# Side chains at the interface of a minibinder and ribosome-binding factor A

One leucine stood out in this site on ribosome-binding factor A from Chloroflexota. Side chains from separate binder helices gathered around it, and its backbone took a hydrogen bond from a binder lysine. Every structure here was predicted, and every outcome was a computed judgment of the interface, unconfirmed by experiment.

Target sequence: MTIKQERAAHLIHNILSDLLMNEVSDPALLGATITDVKVDREIEYADIYVHSLDDMDEVMDGLERANGYLRRELAARTRFRRTPVLHFHWDVAIDHGERIDSILDSLHDTDADDAPSSTENTQESQGIDDDRADDGLG

Starting binder, 85 residues: NSEEKFTKEELKKLKKKFMKIFLKLLKKEFPGLSEEEKEEYRKMFEKKLDRFMKIYAEEKDREKFLRGAAHLVLNMLSYVKNKLQ

Folding the sequences together gives this model.
Amino acid sequence: MTIKQERAAHLIHNILSDLLMNEVSDPALLGATITDVKVDREIEYADIYVHSLDDMDEVMDGLERANGYLRRELAARTRFRRTPVLHFHWDVAIDHGERIDSILDSLHDTDADDAPSSTENTQESQGIDDDRADDGLG
Amino acid sequence: NSEEKFTKEELKKLKKKFMKIFLKLLKKEFPGLSEEEKEEYRKMFEKKLDRFMKIYAEEKDREKFLRGAAHLVLNMLSYVKNKLQ
Repeated sequence: MTIKQERAAHLIHNILSDLLMNEVSDPALLGATITDVKVDREIEYADIYVHSLDDMDEVMDGLERANGYLRRELAARTRFRRTPVLHFHWDVAIDHGERIDSILDSLHDTDADDAPSSTENTQESQGIDDDRADDGLG
Repeated sequence: NSEEKFTKEELKKLKKKFMKIFLKLLKKEFPGLSEEEKEEYRKMFEKKLDRFMKIYAEEKDREKFLRGAAHLVLNMLSYVKNKLQ
């Protein structure tokens, strides 16, 4: 990509990430993350790569519903002569499974920090005191 | 028996747990953040987590719920990474 393309891609990435994080209310898009943005040489089209653990079809349908809104907001926040058309793509290269599992394992460590014990499974090597007593989580 | 939706009290406790996990990972992965930046991202994540918990308050598959909340942690960390680039 040229320097102009790189700057445009970065700007679009930043603005659309802000919109998805802060402004979009569609539940299908709650966990959607933009992983990459590529623009053509003329900056007429932007290819937006997206990942989520939610169902691909639901996320892509949500992005399609939001496309006009996102493009309008992009136009309002940029100085492009013509706002690029947004093409959304699912990023198939991303796999967060191990990181998700690690976070879920951390739920037990967080329990140990808050309470002397609970019925949750034993945490790995945190140096947490005592065996857990029952808690209200079930 | 416990395959039913989380109770309101369980959701409150889960919110506290995921907020702690997020802040721990935020500090670990982005040690250069100022206290003001960390507080800004904490507020953003809390708002997003509150929305998630309202939308999925009736979810009966507890594992699916927990994985969804964990995904929000990763989503927010990815957002932060992008803002710092």

That leucine, target L30, lay in a patch with M21 and P27, covered by binder helices 2 and 3. Helix 3 continued to the target's polar H13, N14 and D18. Elsewhere, binder helices 1 and 3 met a target helix bearing I100, I103 and L107. Each step mutated the current lead, meaning the best design up to that point.

## The margins of the interface

Step 1 combined E10D and E63K, and predicted binding was unchanged. Binder position 10, in helix 1, had no stable partner with either acid. In helix 3, E63 only grazed target L104, and lysine made no lasting contact, so reversing the charge probably had little to disturb. The starting design remained the lead.

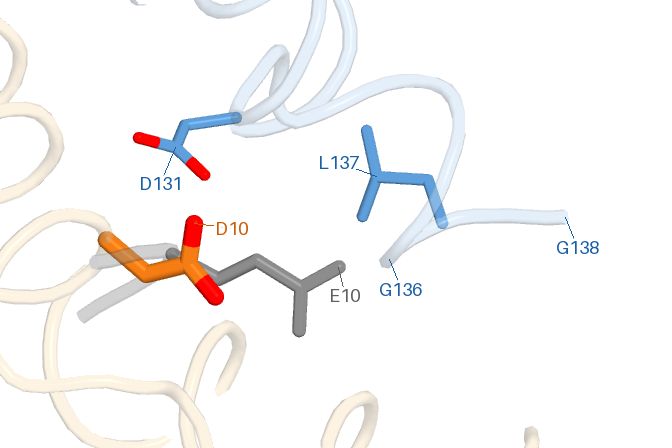
E10D is shown with target D131, G136, L137 and G138, the old side chain in gray, the new in orange and the target residues in blue. The close-ups each come from a single predicted structure, whose polar contacts are dashed; the text counts only contacts that most of the models share.

In step 2, F65W in helix 3 was predicted to be harmless. Neither phenylalanine nor the larger tryptophan engaged the target consistently, so the extra aromatic surface apparently went unused. The mutation was not kept.

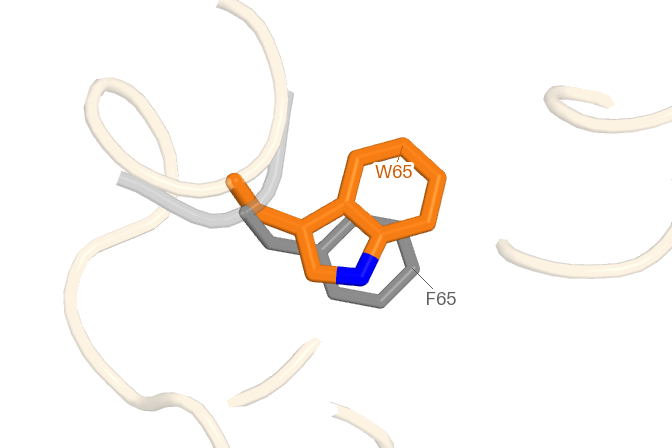
F65W is shown with no target residue near enough to draw.

## Around target P27 and D18

With I55N in step 3, the modelled interface deteriorated. The helix 2 isoleucine had rested against target P27, whereas asparagine merely brushed target L30, and binder L72 lost its own contact with L30. A polar amide was probably a poor match for the nonpolar proline ring. Isoleucine stayed.

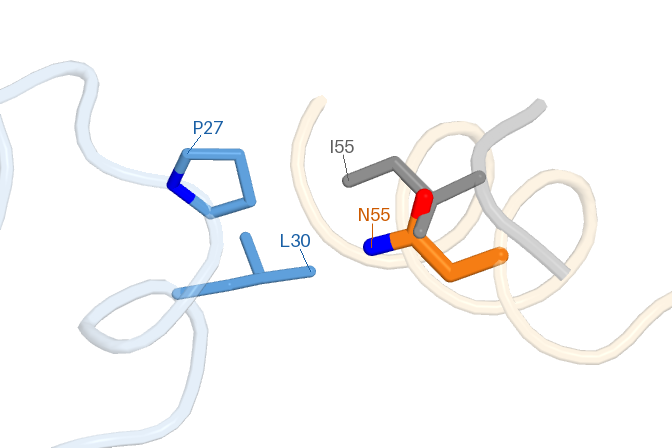
I55N is shown with target P27 and L30.

Step 4, K83N, was expected to reduce affinity. Near the end of helix 3, lysine had formed a hydrogen bond with target N14 and a salt bridge with target D18. Asparagine, shorter and uncharged, scarcely reached N14, which suggested that length and positive charge mattered here. The lead kept K83.

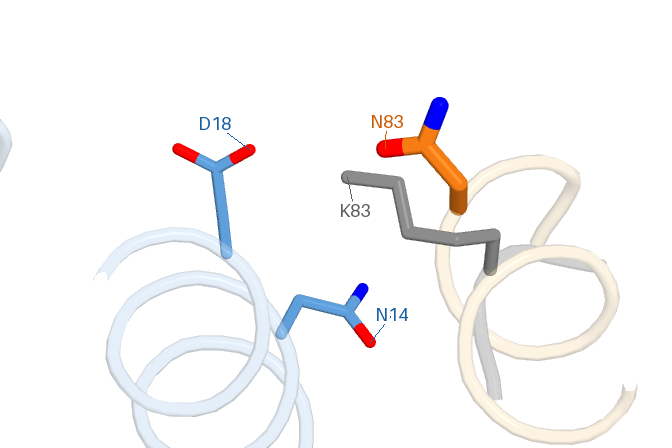
K83N is shown with target N14 and D18.

## On and near the target helix from R99 to D111

F18L, in step 5, was computed to be unfavorable and was discarded. Both side chains lay against target L107 from helix 1, but with leucine the binder shifted its position. Binder K17 lost its salt bridge to target D111, and binder R67 left target I100 and D101. New contacts, including a hydrogen bond from binder E63 to target H108, evidently did not compensate. The aromatic ring may have helped set how the helices sat on the target.

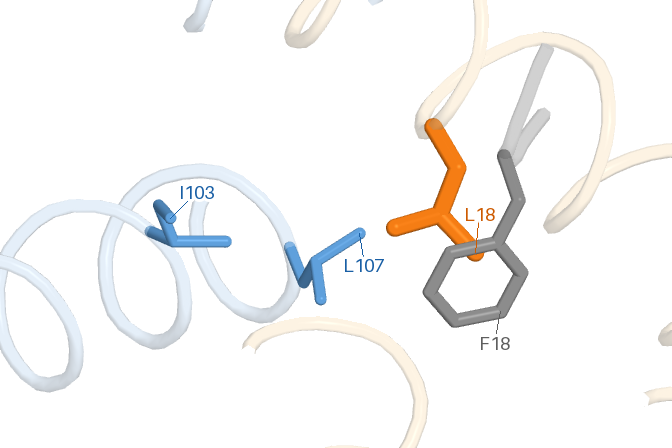
F18L is shown with target I103 and L107.

Step 6 introduced R62M in helix 3, and predicted binding was reduced. Neither residue had a persistent target partner, so the contacts did not explain the result. Arginine was retained.

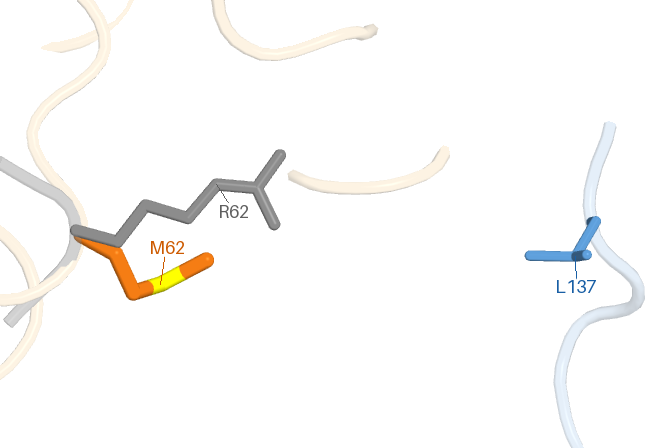
R62M is shown with target L137.

In step 7, E29S was predicted to be harmful. The helix 1 glutamate had formed a salt bridge with target R99, while serine held no stable contact. Removing that charge pair was the likely cost, and E29 stayed.

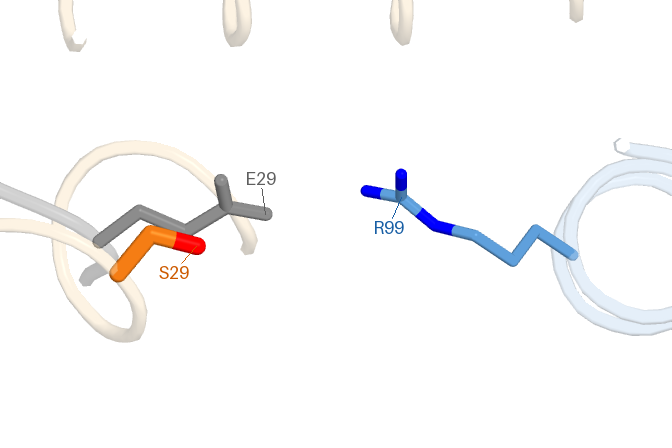
E29S is shown with target R99.

## The target surface from H13 to T33

The modelled interface deteriorated with R51S in step 8. From helix 2, arginine had leaned on target S25 and donated a hydrogen bond to its backbone. Serine did neither, presumably being too short to reach the loop. Binder Y56 gained a hydrogen bond to the backbone of target P27, but this did not rescue the variant, and the starting design was still the lead.

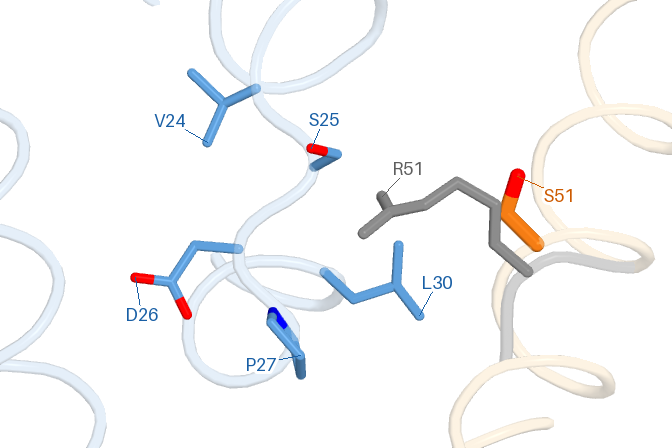
R51S is shown with target V24, S25, D26, P27 and L30.

With M76V in step 9, the modelled interface improved. Valine in helix 3 preserved the contact that methionine had made with target M21. Binder M44 now also met M21 and binder R51 reached target L30, although binder K17 slipped off target T110. The compact side chain may have let its neighbors settle closer to this hydrophobic patch. M76V entered the current lead.

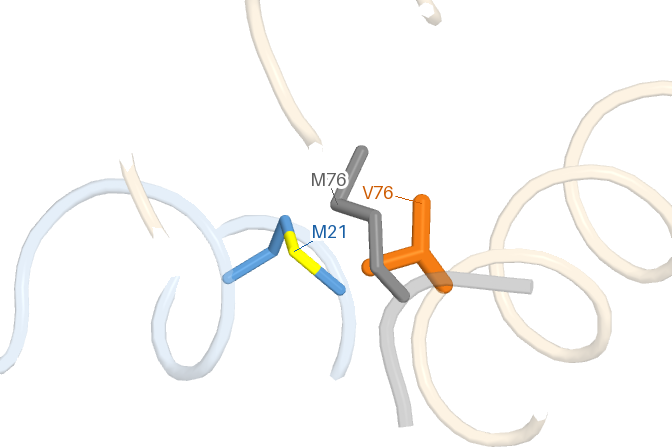
M76V is shown with target M21.

Step 10 added N82L, which was expected to enhance affinity. In the current lead, this asparagine near the end of helix 3 had lain against target H13. Leucine covered both H13 and N14, and binder K17 regained target T110. Even polar residues offer ring faces and carbon atoms for packing, and leucine probably used these better, while also being well suited to a helix. It was carried forward.

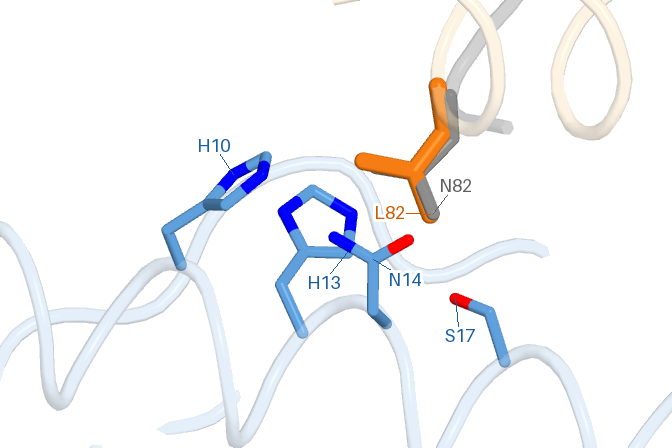
N82L is shown with target H10, H13, N14 and S17.

Step 11 paired F52H with N75V, and the combination was computed to be favorable. In helix 2, histidine only skimmed target L30, where phenylalanine had packed. In helix 3, valine stayed against target G31 but gave up asparagine's hydrogen bonds to target T33 and the A32 backbone. Binder A70 moved from target I100 to L104, while binder M44 and H71 lost contact with target M21 and S52, respectively.

These changes, mostly losses, did not readily explain the gain. Possibly asparagine's hydrogen bonds had not repaid the cost of taking its amide out of water, but neither mutation was tested alone. Both joined M76V and N82L in the current lead.

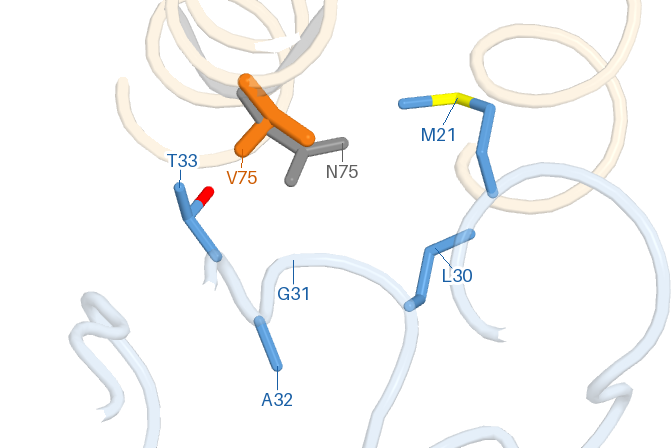
N75V is shown with target M21, L30, G31, A32 and T33.

## Along the target helix bearing I103 and L107

Predicted binding was unchanged by L77M in step 12. The helix 3 leucine had made only glancing contact with target R99, and the more flexible methionine found no regular partner. The position seemed peripheral, and leucine stayed.

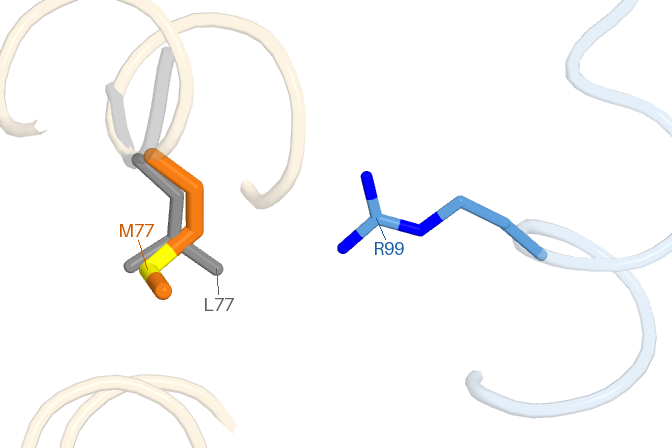
L77M is shown with target R99.

K17R, in step 13, was computed to be neutral. Like lysine, arginine stretched from helix 1 across target L107, T110 and D111 and formed a salt bridge with D111. Either long, positive side chain appeared to serve, and the current lead was retained.

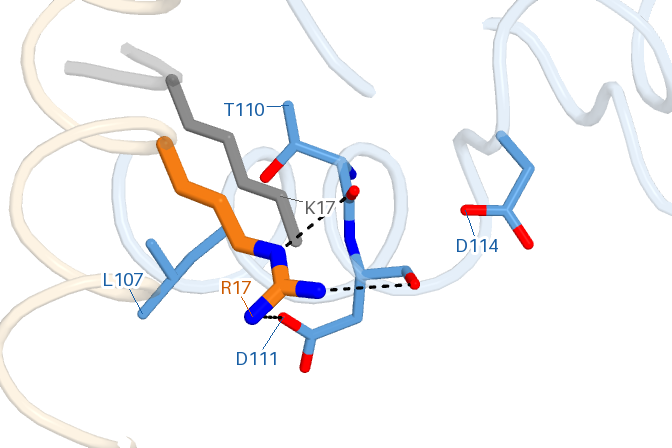
K17R is shown with target L107, T110, D111 and D114.

Step 14 combined L25W and E63V, and the modelled interface held about level. In helix 1, tryptophan kept leucine's contact with target I103 and added S102, while valine at binder position 63 lost a faint touch on target L104. The broader coverage brought no net benefit in this pairing, and neither mutation was adopted.

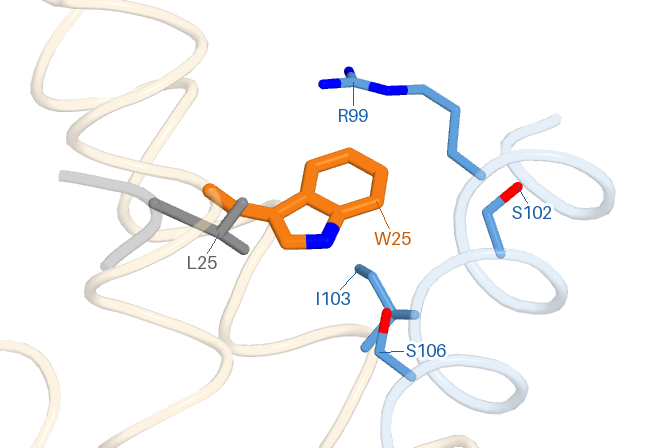
L25W is shown with target R99, S102, I103 and S106.

In step 15, L25D was predicted to be harmless. Aspartate hardly reached target I103, against which leucine had rested. Since both a large aromatic and a small acid were tolerated, packing from position 25 probably contributed little. The current lead kept leucine.

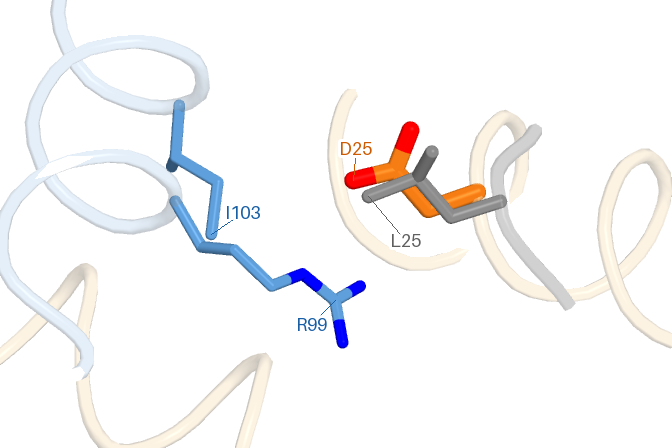
L25D is shown with target R99 and I103.

## The middle of binder helix 3 and its neighbors

L72R, in step 16, was expected to reduce affinity. Arginine kept leucine's contact with target L30 and extended to G31, and binder M44 and H71 gained some packing. However, H71 lost its hydrogen bond to the target G31 backbone, binder R51 no longer rested on target S25, and binder L14 parted from target L107. A bulky charged group beside nonpolar L30 may have cost more than the new contacts returned. The mutation was dropped.

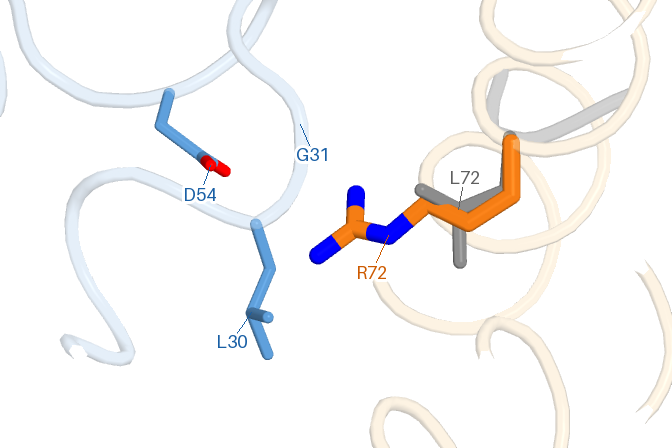
L72R is shown with target L30, G31 and D54.

Step 17 brought I21L together with L74V, and predicted binding was unchanged. In helix 1, leucine added target I103 to isoleucine's contacts with S106 and L107. In helix 3, the shorter valine kept target H96 and R99 but lost I103. Binder H71 gained target I100, while binder L25 left target I103 and binder L14 and L66 left target L107. Gains and losses may have offset each other, and the pair was not kept.

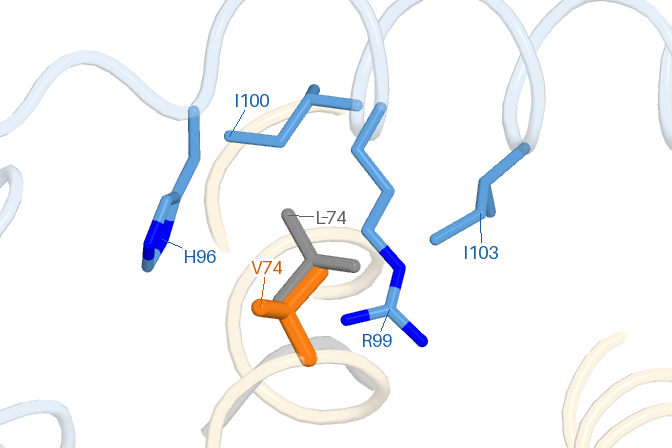
L74V is shown with target H96, R99, I100 and I103.

## The interface as a whole

The best design was the lead from step 11, carrying F52H, N75V, M76V and N82L. Its predicted binding was greatly improved over the start, and its interface was modelled with confidence.

Final binder: NSEEKFTKEELKKLKKKFMKIFLKLLKKEFPGLSEEEKEEYRKMFEKKLDRHMKIYAEEKDREKFLRGAAHLVLVVLSYVKLKLQ

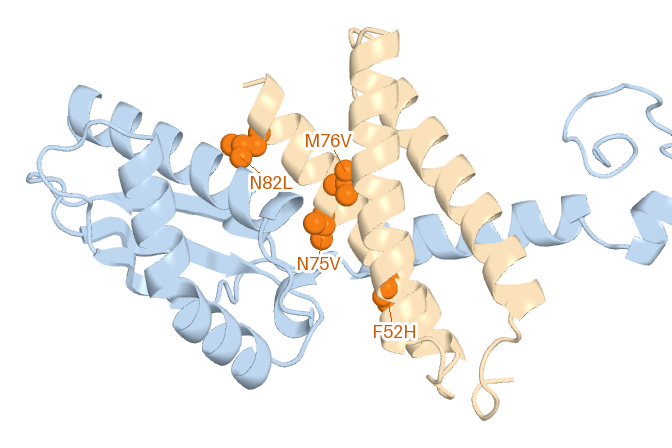
The final complex is shown with the target in pale blue, the binder in pale orange and the side chains changed from the start as orange spheres.

The predictions favored aliphatic side chains along the target surface from H13 to G31: binder I55 on P27, L72 on L30, a compact V76 on M21 and L82 across H13 and N14. Binder V75 and H52 were supported only as a pair. On the target helix bearing L107, the modelled interface preferred an aromatic F18 to leucine. Binder I21, A70, V73 and L74 also covered that helix, though none was varied alone.

Around this packing, the predictions favored long, charged binder residues: E29 for target R99, R51 for the target S25 backbone and K83 for target N14 and D18. Binder position 17 accepted lysine or arginine opposite target D111, and R62 was preferred to methionine for no visible reason. Positions 10, 25, 63, 65 and 77 tolerated the mutations tried without benefit. By these predictions, the changes to avoid were replacing the charged contacts with short neutral residues, shrinking F18 to leucine, and placing a polar side chain at binder position 55 or a charged one at 72, against target P27 and L30.